Scientist: The target is ribosomal RNA large subunit methyltransferase H from Eubacteriales, possibly just one domain of it.

Target sequence: MNIICISPLKKLDSPYAEAVREYEKRLGRYCKIKLFSTKSAPPWSPAAEILTITSGLAGAPMLSSEEFAARLAQYGLNGQTRLHFILADGPAVSENCLSLSHAQLSQPLLTVLLYEQIYRAFRIIHRHSYHK

Starting binder: MISDESLAEILNDLVREMVPKSGYRVRIEDGKVYLLNPDGEVVRTANRDDIEILDFDYLDLIRSQ

This is the structural model for those sequences.
């Protein structure tokens, strides 16, 4: 699975950049993942699944860690190989969005939280497969 | 590798943004992450490499009180 995360920030500062790199390293056994700024991101493909990531937006759905893991697992079972996470800049209305927190989080924190939630999701998927 | 000090900074920023004014805080010692309640009691423990290092479900529960 190829995952692209797109941030409105041109770069992350310490200590957030280091945290993202640590999660990227851990994620390397499960998927290919890369963070781009909006300006440097490759053109999105019609074949990619696109999720907008937000925080503190009333009405935006939130998933438990188990529900998020189940969604990622379903993409893999359906042969979906490309997933784009767009880190929203401000309040956004999108048909396909997820909120990661009831609190509005800064972009660096939202980015780290997204990476942690993706890592947790793959750890949950791996644990459920082991139980078989 | 991110240092314990930098990781604690991120995790305390997270607690502050998710559960403001709750009195909860994070301490990291010897590769273990501790979540402390307002009374100074440890309510969660994780290894810094563990899936449980960020316990968002627990923080959301605190927030909803």
């Amino acid at each position: 699975m190829n995952i692209i995360c797109i941030s409105p920030l041109k770069k992350l500062d310490s200590p957030y950049a280091e945290a993202v790199r640590e999660y990227e390293k851990r994620l390397g056994r499960y998927c290919k993942i890369k963070l781009f700024s909006t300006k440097s991101a490759p053109p999105w493909s019609p074949a990619a699944e696109i999720l907008t990531i937000t925080s503190g937006l009333a009405g935006a759905p939130m998933l438990s860690s188990e529900e998020f893991a189940a969604r990622l697992a379903q993409y893999g079972l359906n042969g979906q190989t490309r997933l784009h996470f767009i880190l929203a800049d401000g309040p956004a209305v999108s048909e396909n969005c997820l909120s990661l927190s009831h609190a509005q989080l800064s972009q660096p924190l939202l980015t780290v939280l997204l990476y942690e939630q993706i890592y947790r999701a793959f750890r949950i998927i791996h644990r459920h497969s082991y139980h078989k | 590798m991110i240092s314990d000090e930098s990781l604690a900074e991120i995790l305390n920023d997270l607690v502050r943004e998710m559960v403001p004014k709750s009195g909860y805080r994070v301490r990291i010692e010897d590769g273990k992450v501790y979540l402390l309640n307002p009374d100074g009691e440890v309510v969660r423990t994780a290894n810094r490499d563990d899936i449980e290092i960020l316990d968002f479900d627990y923080l959301d529960l605190i927030r909803s009180q």

Colleague: All structures and outcomes here are computed predictions, untested by experiment.

Scientist: What does E52F do in the binder's second helix?

Colleague: It brings a large predicted gain and becomes the incumbent. The glutamate only grazes target R120, whereas phenylalanine rests against it, plausibly offering a broad face to arginine's long side chain. Binder L14, M18 and D60 also gain contacts, with target L105, A103 and H102 respectively.

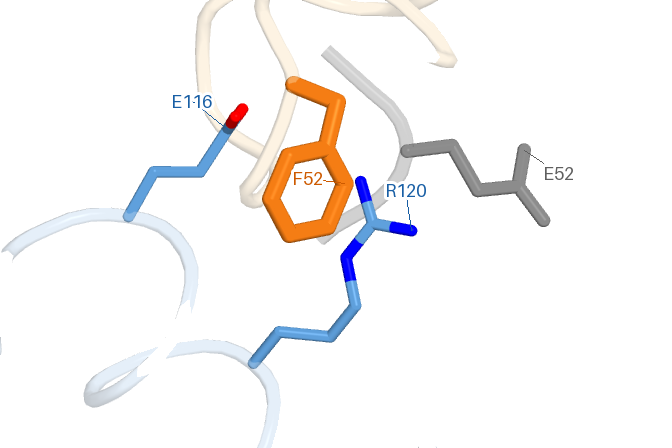
E52F near target E116 and R120, with the old side chain gray, the new one orange and target residues blue. In every panel, a dashed line is a polar contact in that particular model; a bond that most other predictions lack is treated as absent in the text.

Scientist: Next is I51Y+I53Y, on either side of that position.

Colleague: The pair ranks lower. Binder position 51 keeps target Y119 but trades E116 and R123 for R120, while 53 loses Y23 and E116. The rings may fit less well than compact isoleucines.

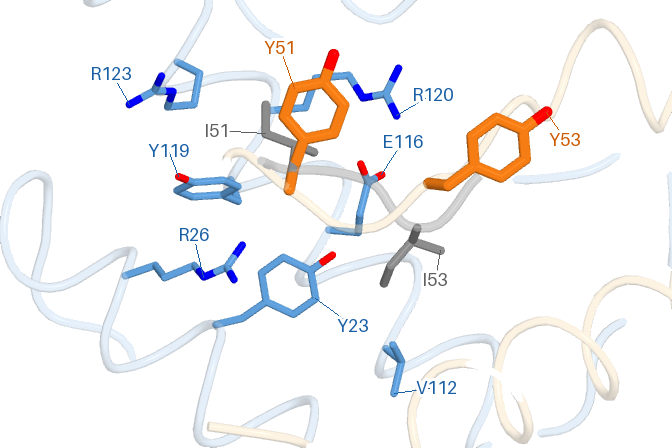
I51Y+I53Y with target residues including Y23, E116, Y119, R120 and R123.

Scientist: And L7F, in the first helix?

Colleague: It is predicted to be harmful. Leucine has no lasting target contact, and phenylalanine merely brushes target Y23. Binder I2 gains target E22, so the contacts don't explain the loss.

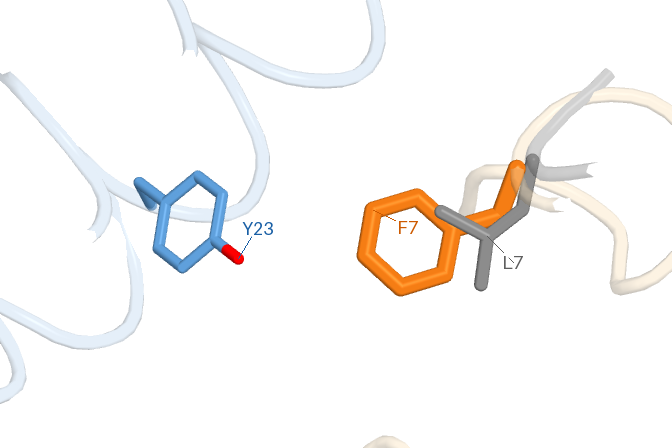
L7F beside target Y23.

Scientist: What about I2E+F52M?

Colleague: Expect a much weaker binder. In the binder's opening loop, I2 lies against target E18 and A19, while glutamate only skims E22, perhaps repelled by this acidic patch. Methionine still meets target R120, though without a ring. Either mutation could be responsible.

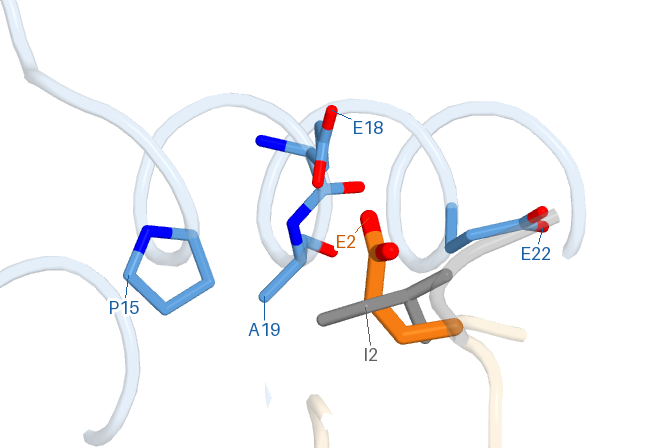
I2E near target P15, E18, A19 and E22.

Scientist: How does K21G+D55T fare?

Colleague: It ranks higher and joins E52F in the incumbent. Neither loop position 21 nor second-helix position 55 holds a target contact before or after, so the effect may be indirect. Binder D49 gains a salt bridge to target R26, and binder E17 and F52 gain contacts with target S106 and V112, although binder L14 and R48 lose contacts.

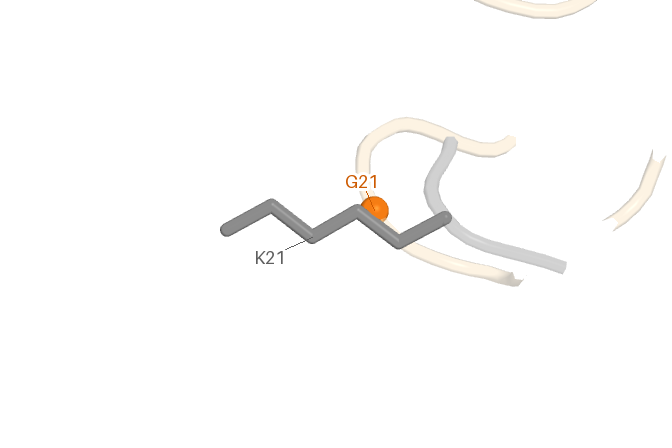
K21G, with no target residue close enough to draw.

Scientist: The next step is L61Y, late in the second helix.

Colleague: That is a large predicted loss. Neither side chain engages the target steadily, yet the pose shifts. Binder S6 leaves target P15, binder E17 loses a contact with S106, and binder M18 moves from A103 to S101 and L113. Why tyrosine causes this is unclear.

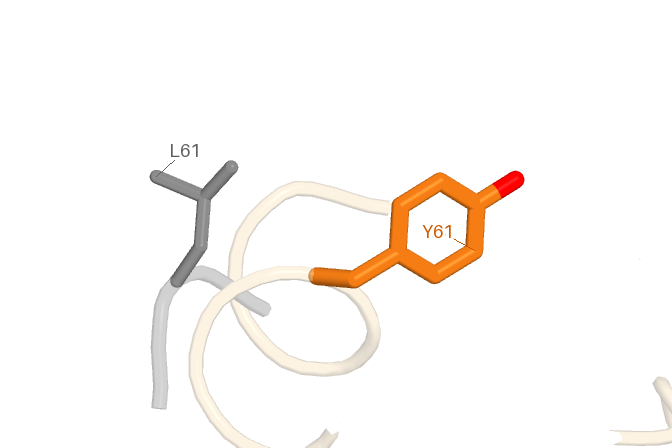
L61Y with the old binder laid onto the new pose and no target residue close enough to draw.

Scientist: What if L7F comes with another first-helix mutation, as L7F+E9K?

Colleague: This ranks lower too. F7 again just brushes target Y23, and lysine lies against target P15 as glutamate does. L7F is unfavorable alone, so the charge reversal need not be the cause.

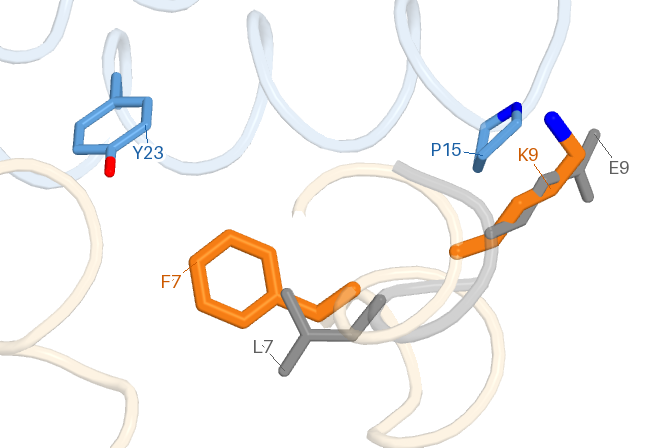
L7F+E9K with target P15 and Y23.

Scientist: Then I10L+I53E, one in each helix?

Colleague: It is expected to be a weaker binder. Leucine keeps target P15 and Y16 and adds L109 and V112. Position 53 keeps target R120 but loses E116, possibly because like charges repel. Binder S6 and F52 also lose target P15 and L113, respectively.

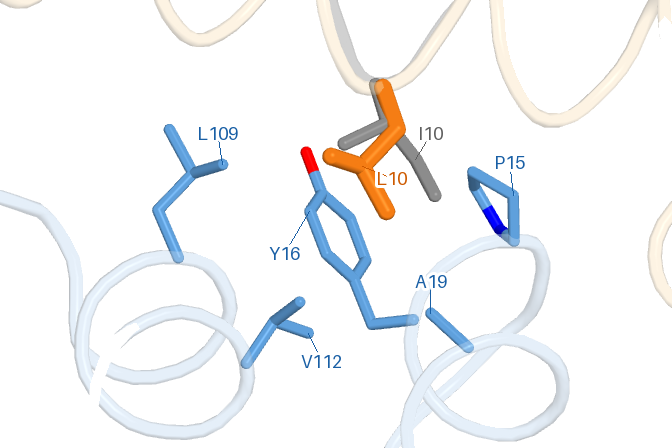
I10L among target P15, Y16, A19, L109 and V112.

Scientist: And I10V+M18D, both in the first helix?

Colleague: They give a predicted gain, and both enter the incumbent. Valine keeps target P15 and Y16 and adds A19 and V112, perhaps because its smaller size allows a closer approach. Position 18 exchanges a nonpolar contact with target A103 for a hydrogen bond to S101. The pose shifts, taking binder F52 from target V112 and L113 to E22, Y23 and R26. The credit can't be divided between the mutations.

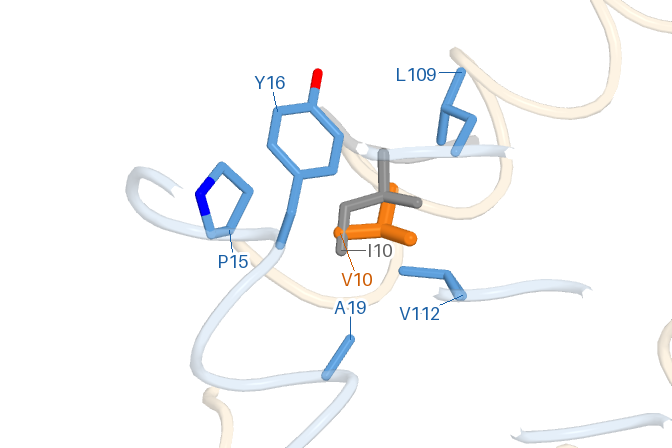
I10V among target P15, Y16, A19, L109 and V112.

Scientist: What happens with F52L+L54F in the second helix?

Colleague: The design ranks far lower. Leucine at 52 keeps target Y23 and R26 but swaps E22 for Y119. Position 54 stays marginal, and binder F56 loses its backbone hydrogen bond to target E116. A ring at 54 apparently cannot replace one at 52.

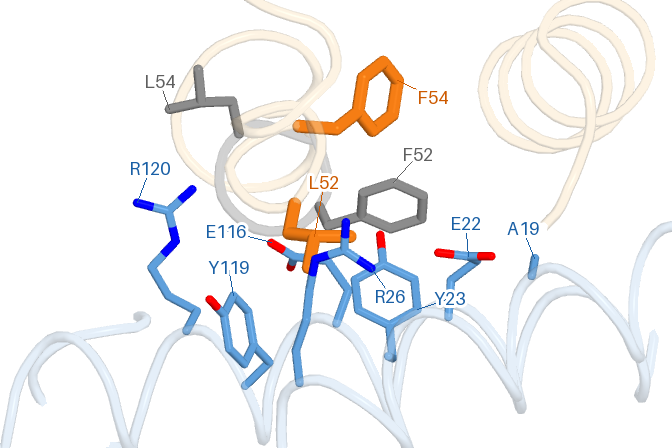
F52L+L54F with target residues including E22, Y23, R26, E116 and Y119.

Scientist: Back in the first helix, what about D13F?

Colleague: It is predicted to be very harmful, and the binder can no longer be placed reliably. Aspartate hydrogen-bonds to target Y16 while touching L109. Phenylalanine cannot make that bond and may be too bulky.

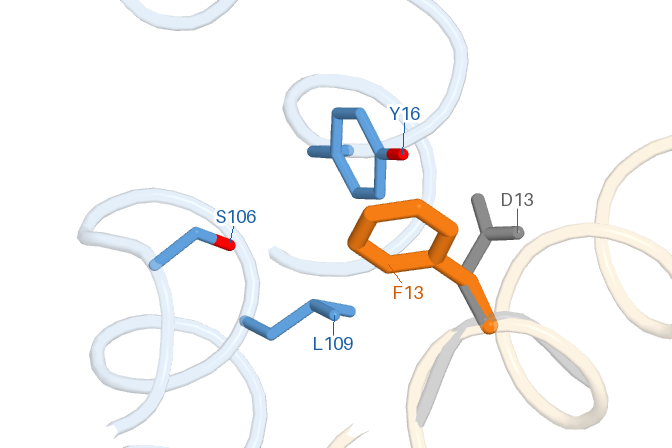
D13F laid onto the earlier design's pose, near target Y16, S106 and L109.

Scientist: How about S6F+L54Y, one per helix?

Colleague: A large loss is predicted. F6 adds target E18 to serine's contact with P15, while Y54, like leucine, only grazes target E116 and R120. Binder I2 and F56 lose backbone hydrogen bonds to target E22 and E116, and binder V10 leaves V112. The added bulk may disturb how the helices sit.

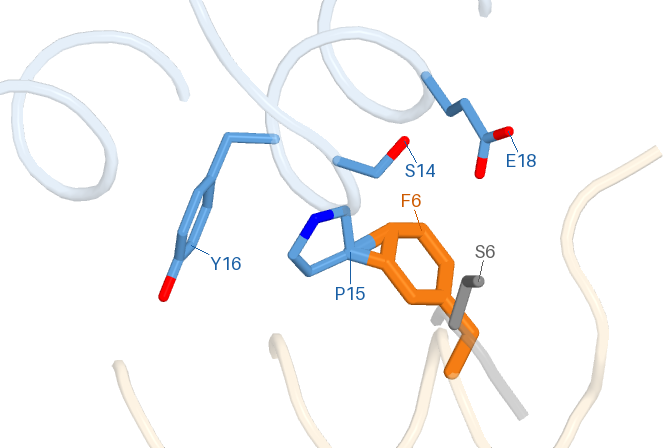
S6F beside target S14, P15, Y16 and E18.

Scientist: And E17D+F52Y?

Colleague: Together they are predicted to be harmless, ranking about level, so the incumbent stays. In the first helix, the shorter aspartate keeps target L109 but loses glutamate's hydrogen bonds to S106. Tyrosine keeps target E22, Y23 and R26 and adds Y119. Binder P20 gains target A103, while binder D49 loses its salt bridge. Gains and losses may cancel.

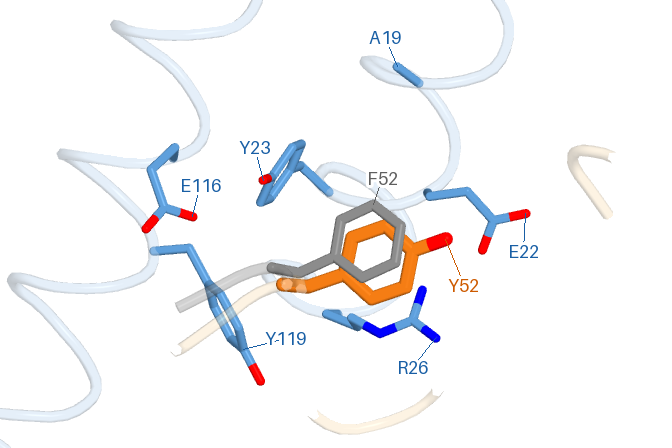
F52Y with target residues including E22, Y23, R26 and Y119.

Scientist: What does D18Y+F52E do?

Colleague: It ranks much lower, and the binder adopts a different pose. Position 18 gives up its hydrogen bond to target S101 and lands on P15. Position 52 abandons target E22, Y23 and R26 to hydrogen-bond with S106. Removing both anchors together probably undoes the arrangement.

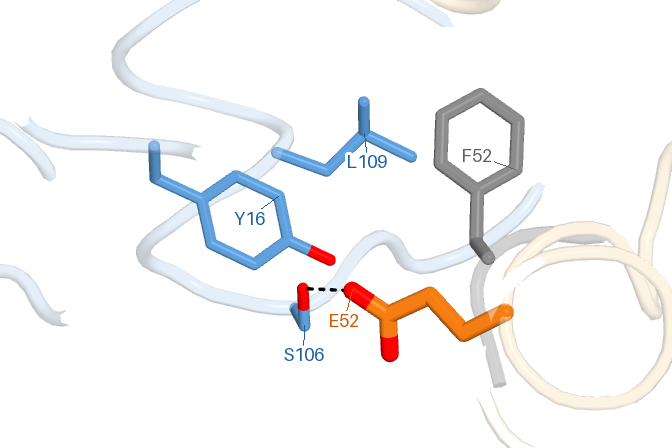
F52E near target Y16, S106 and L109, with the old binder laid onto the new pose.

Scientist: Next is L14S, in the first helix.

Colleague: That is expected to be a far weaker binder, with no dependable placement. Leucine sits against target L109, and a small polar serine presumably cannot cover that greasy surface.

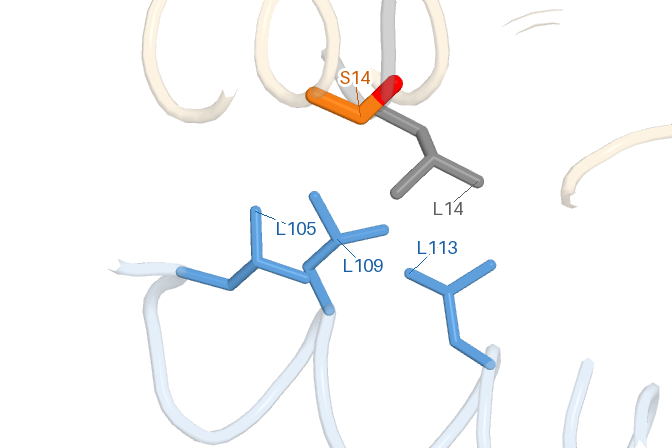
L14S facing target L105, L109 and L113.

Scientist: And E17K alone?

Colleague: It causes a large predicted loss. Lysine still touches target L109 but loses the hydrogen bonds to S106 and its backbone, and binder F56 loses its bond to target E116. Aspartate also gives up the S106 bonds without an overall loss, albeit alongside F52Y, so lysine's positive charge may be the greater problem.

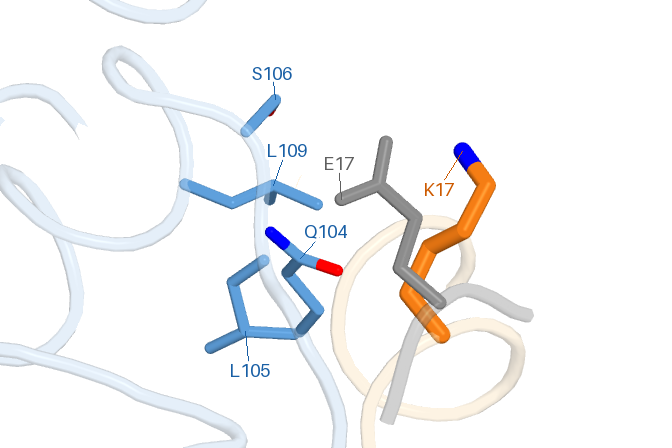
E17K near target Q104, L105, S106 and L109.

Scientist: What about L14F+R63T?

Colleague: It ranks far lower, and its position on the target is uncertain. In the incumbent, L14 meets target L109, and R63, near the binder's end, hydrogen-bonds to the backbone of target L100. The ring may crowd its site, and threonine is probably too short for that bond.

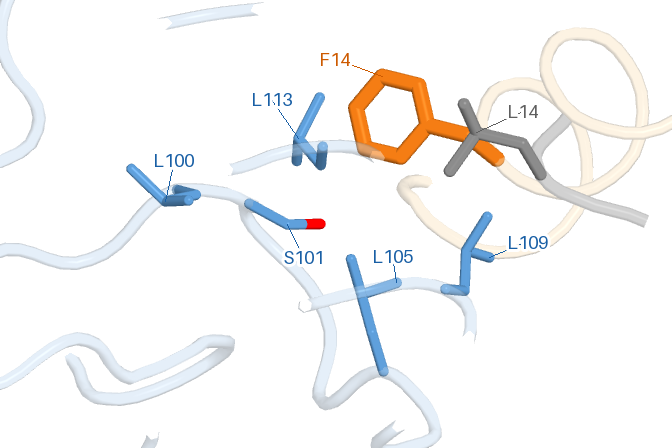
L14F with target L100, S101, L105, L109 and L113.

Scientist: And L14F+L54T?

Colleague: This is predicted to be strongly harmful, though a pose remains. F14 touches target V112 and L113 as well as L109, but binder V10 loses V112, suggesting crowding. T54, like leucine, only skims target E116 and R120. Both L14F pairs fare badly, but neither isolates that mutation.

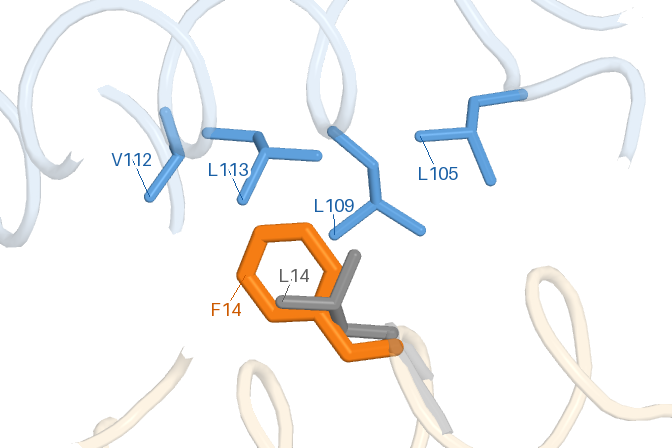
L14F among target L105, L109, V112 and L113.

Scientist: Which design is best overall?

Colleague: The incumbent carrying I10V+M18D+K21G+E52F+D55T. It ranks far higher than the start, and its interface is confidently predicted.

Final binder: MISDESLAEVLNDLVREDVPGSGYRVRIEDGKVYLLNPDGEVVRTANRDDIFILTFDYLDLIRSQ

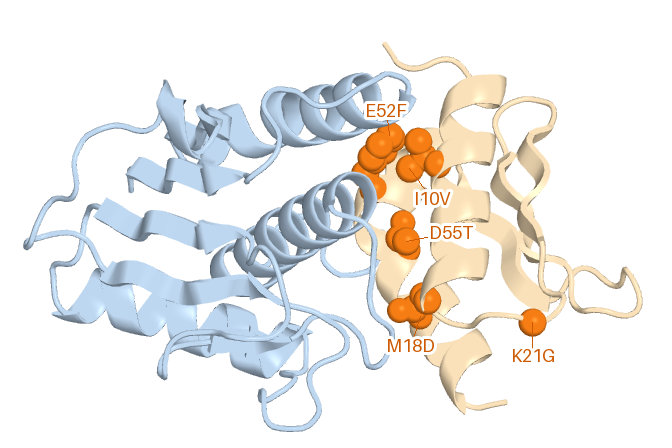
The final complex, with the target pale blue, the binder pale orange and side chains that differ from the start as orange spheres.

Scientist: So what does this target want from a binder?

Colleague: In the first helix, the predictions favor modest aliphatic side chains, valine at 10 and leucine at 14, against the surface formed by target P15, Y16, A19, L109 and V112. Binder D13, E17 and D18 supply acidic hydrogen-bond partners for target Y16, S106 and S101, with D13 the best supported. Nearby, binder I2 offers a nonpolar contact to target E18, A19 and E22.

In the second helix, they favor an aromatic ring at 52 against target E22, Y23 and R26, and keeping the isoleucines at 51 and 53. The final model also has binder F56 against target L113 and Q117, with its backbone bonded to E116. Binder D49 and D57 form salt bridges with target R26 and R120, and binder R63 reaches the backbone of target L100.

The predictions argue against rings at binder positions 7, 13 and 61, serine at 14 and lysine at 17. Rings at 6, 14 and 54 and acids at 2 and 53 also look unfavorable, although those appear only in paired mutations.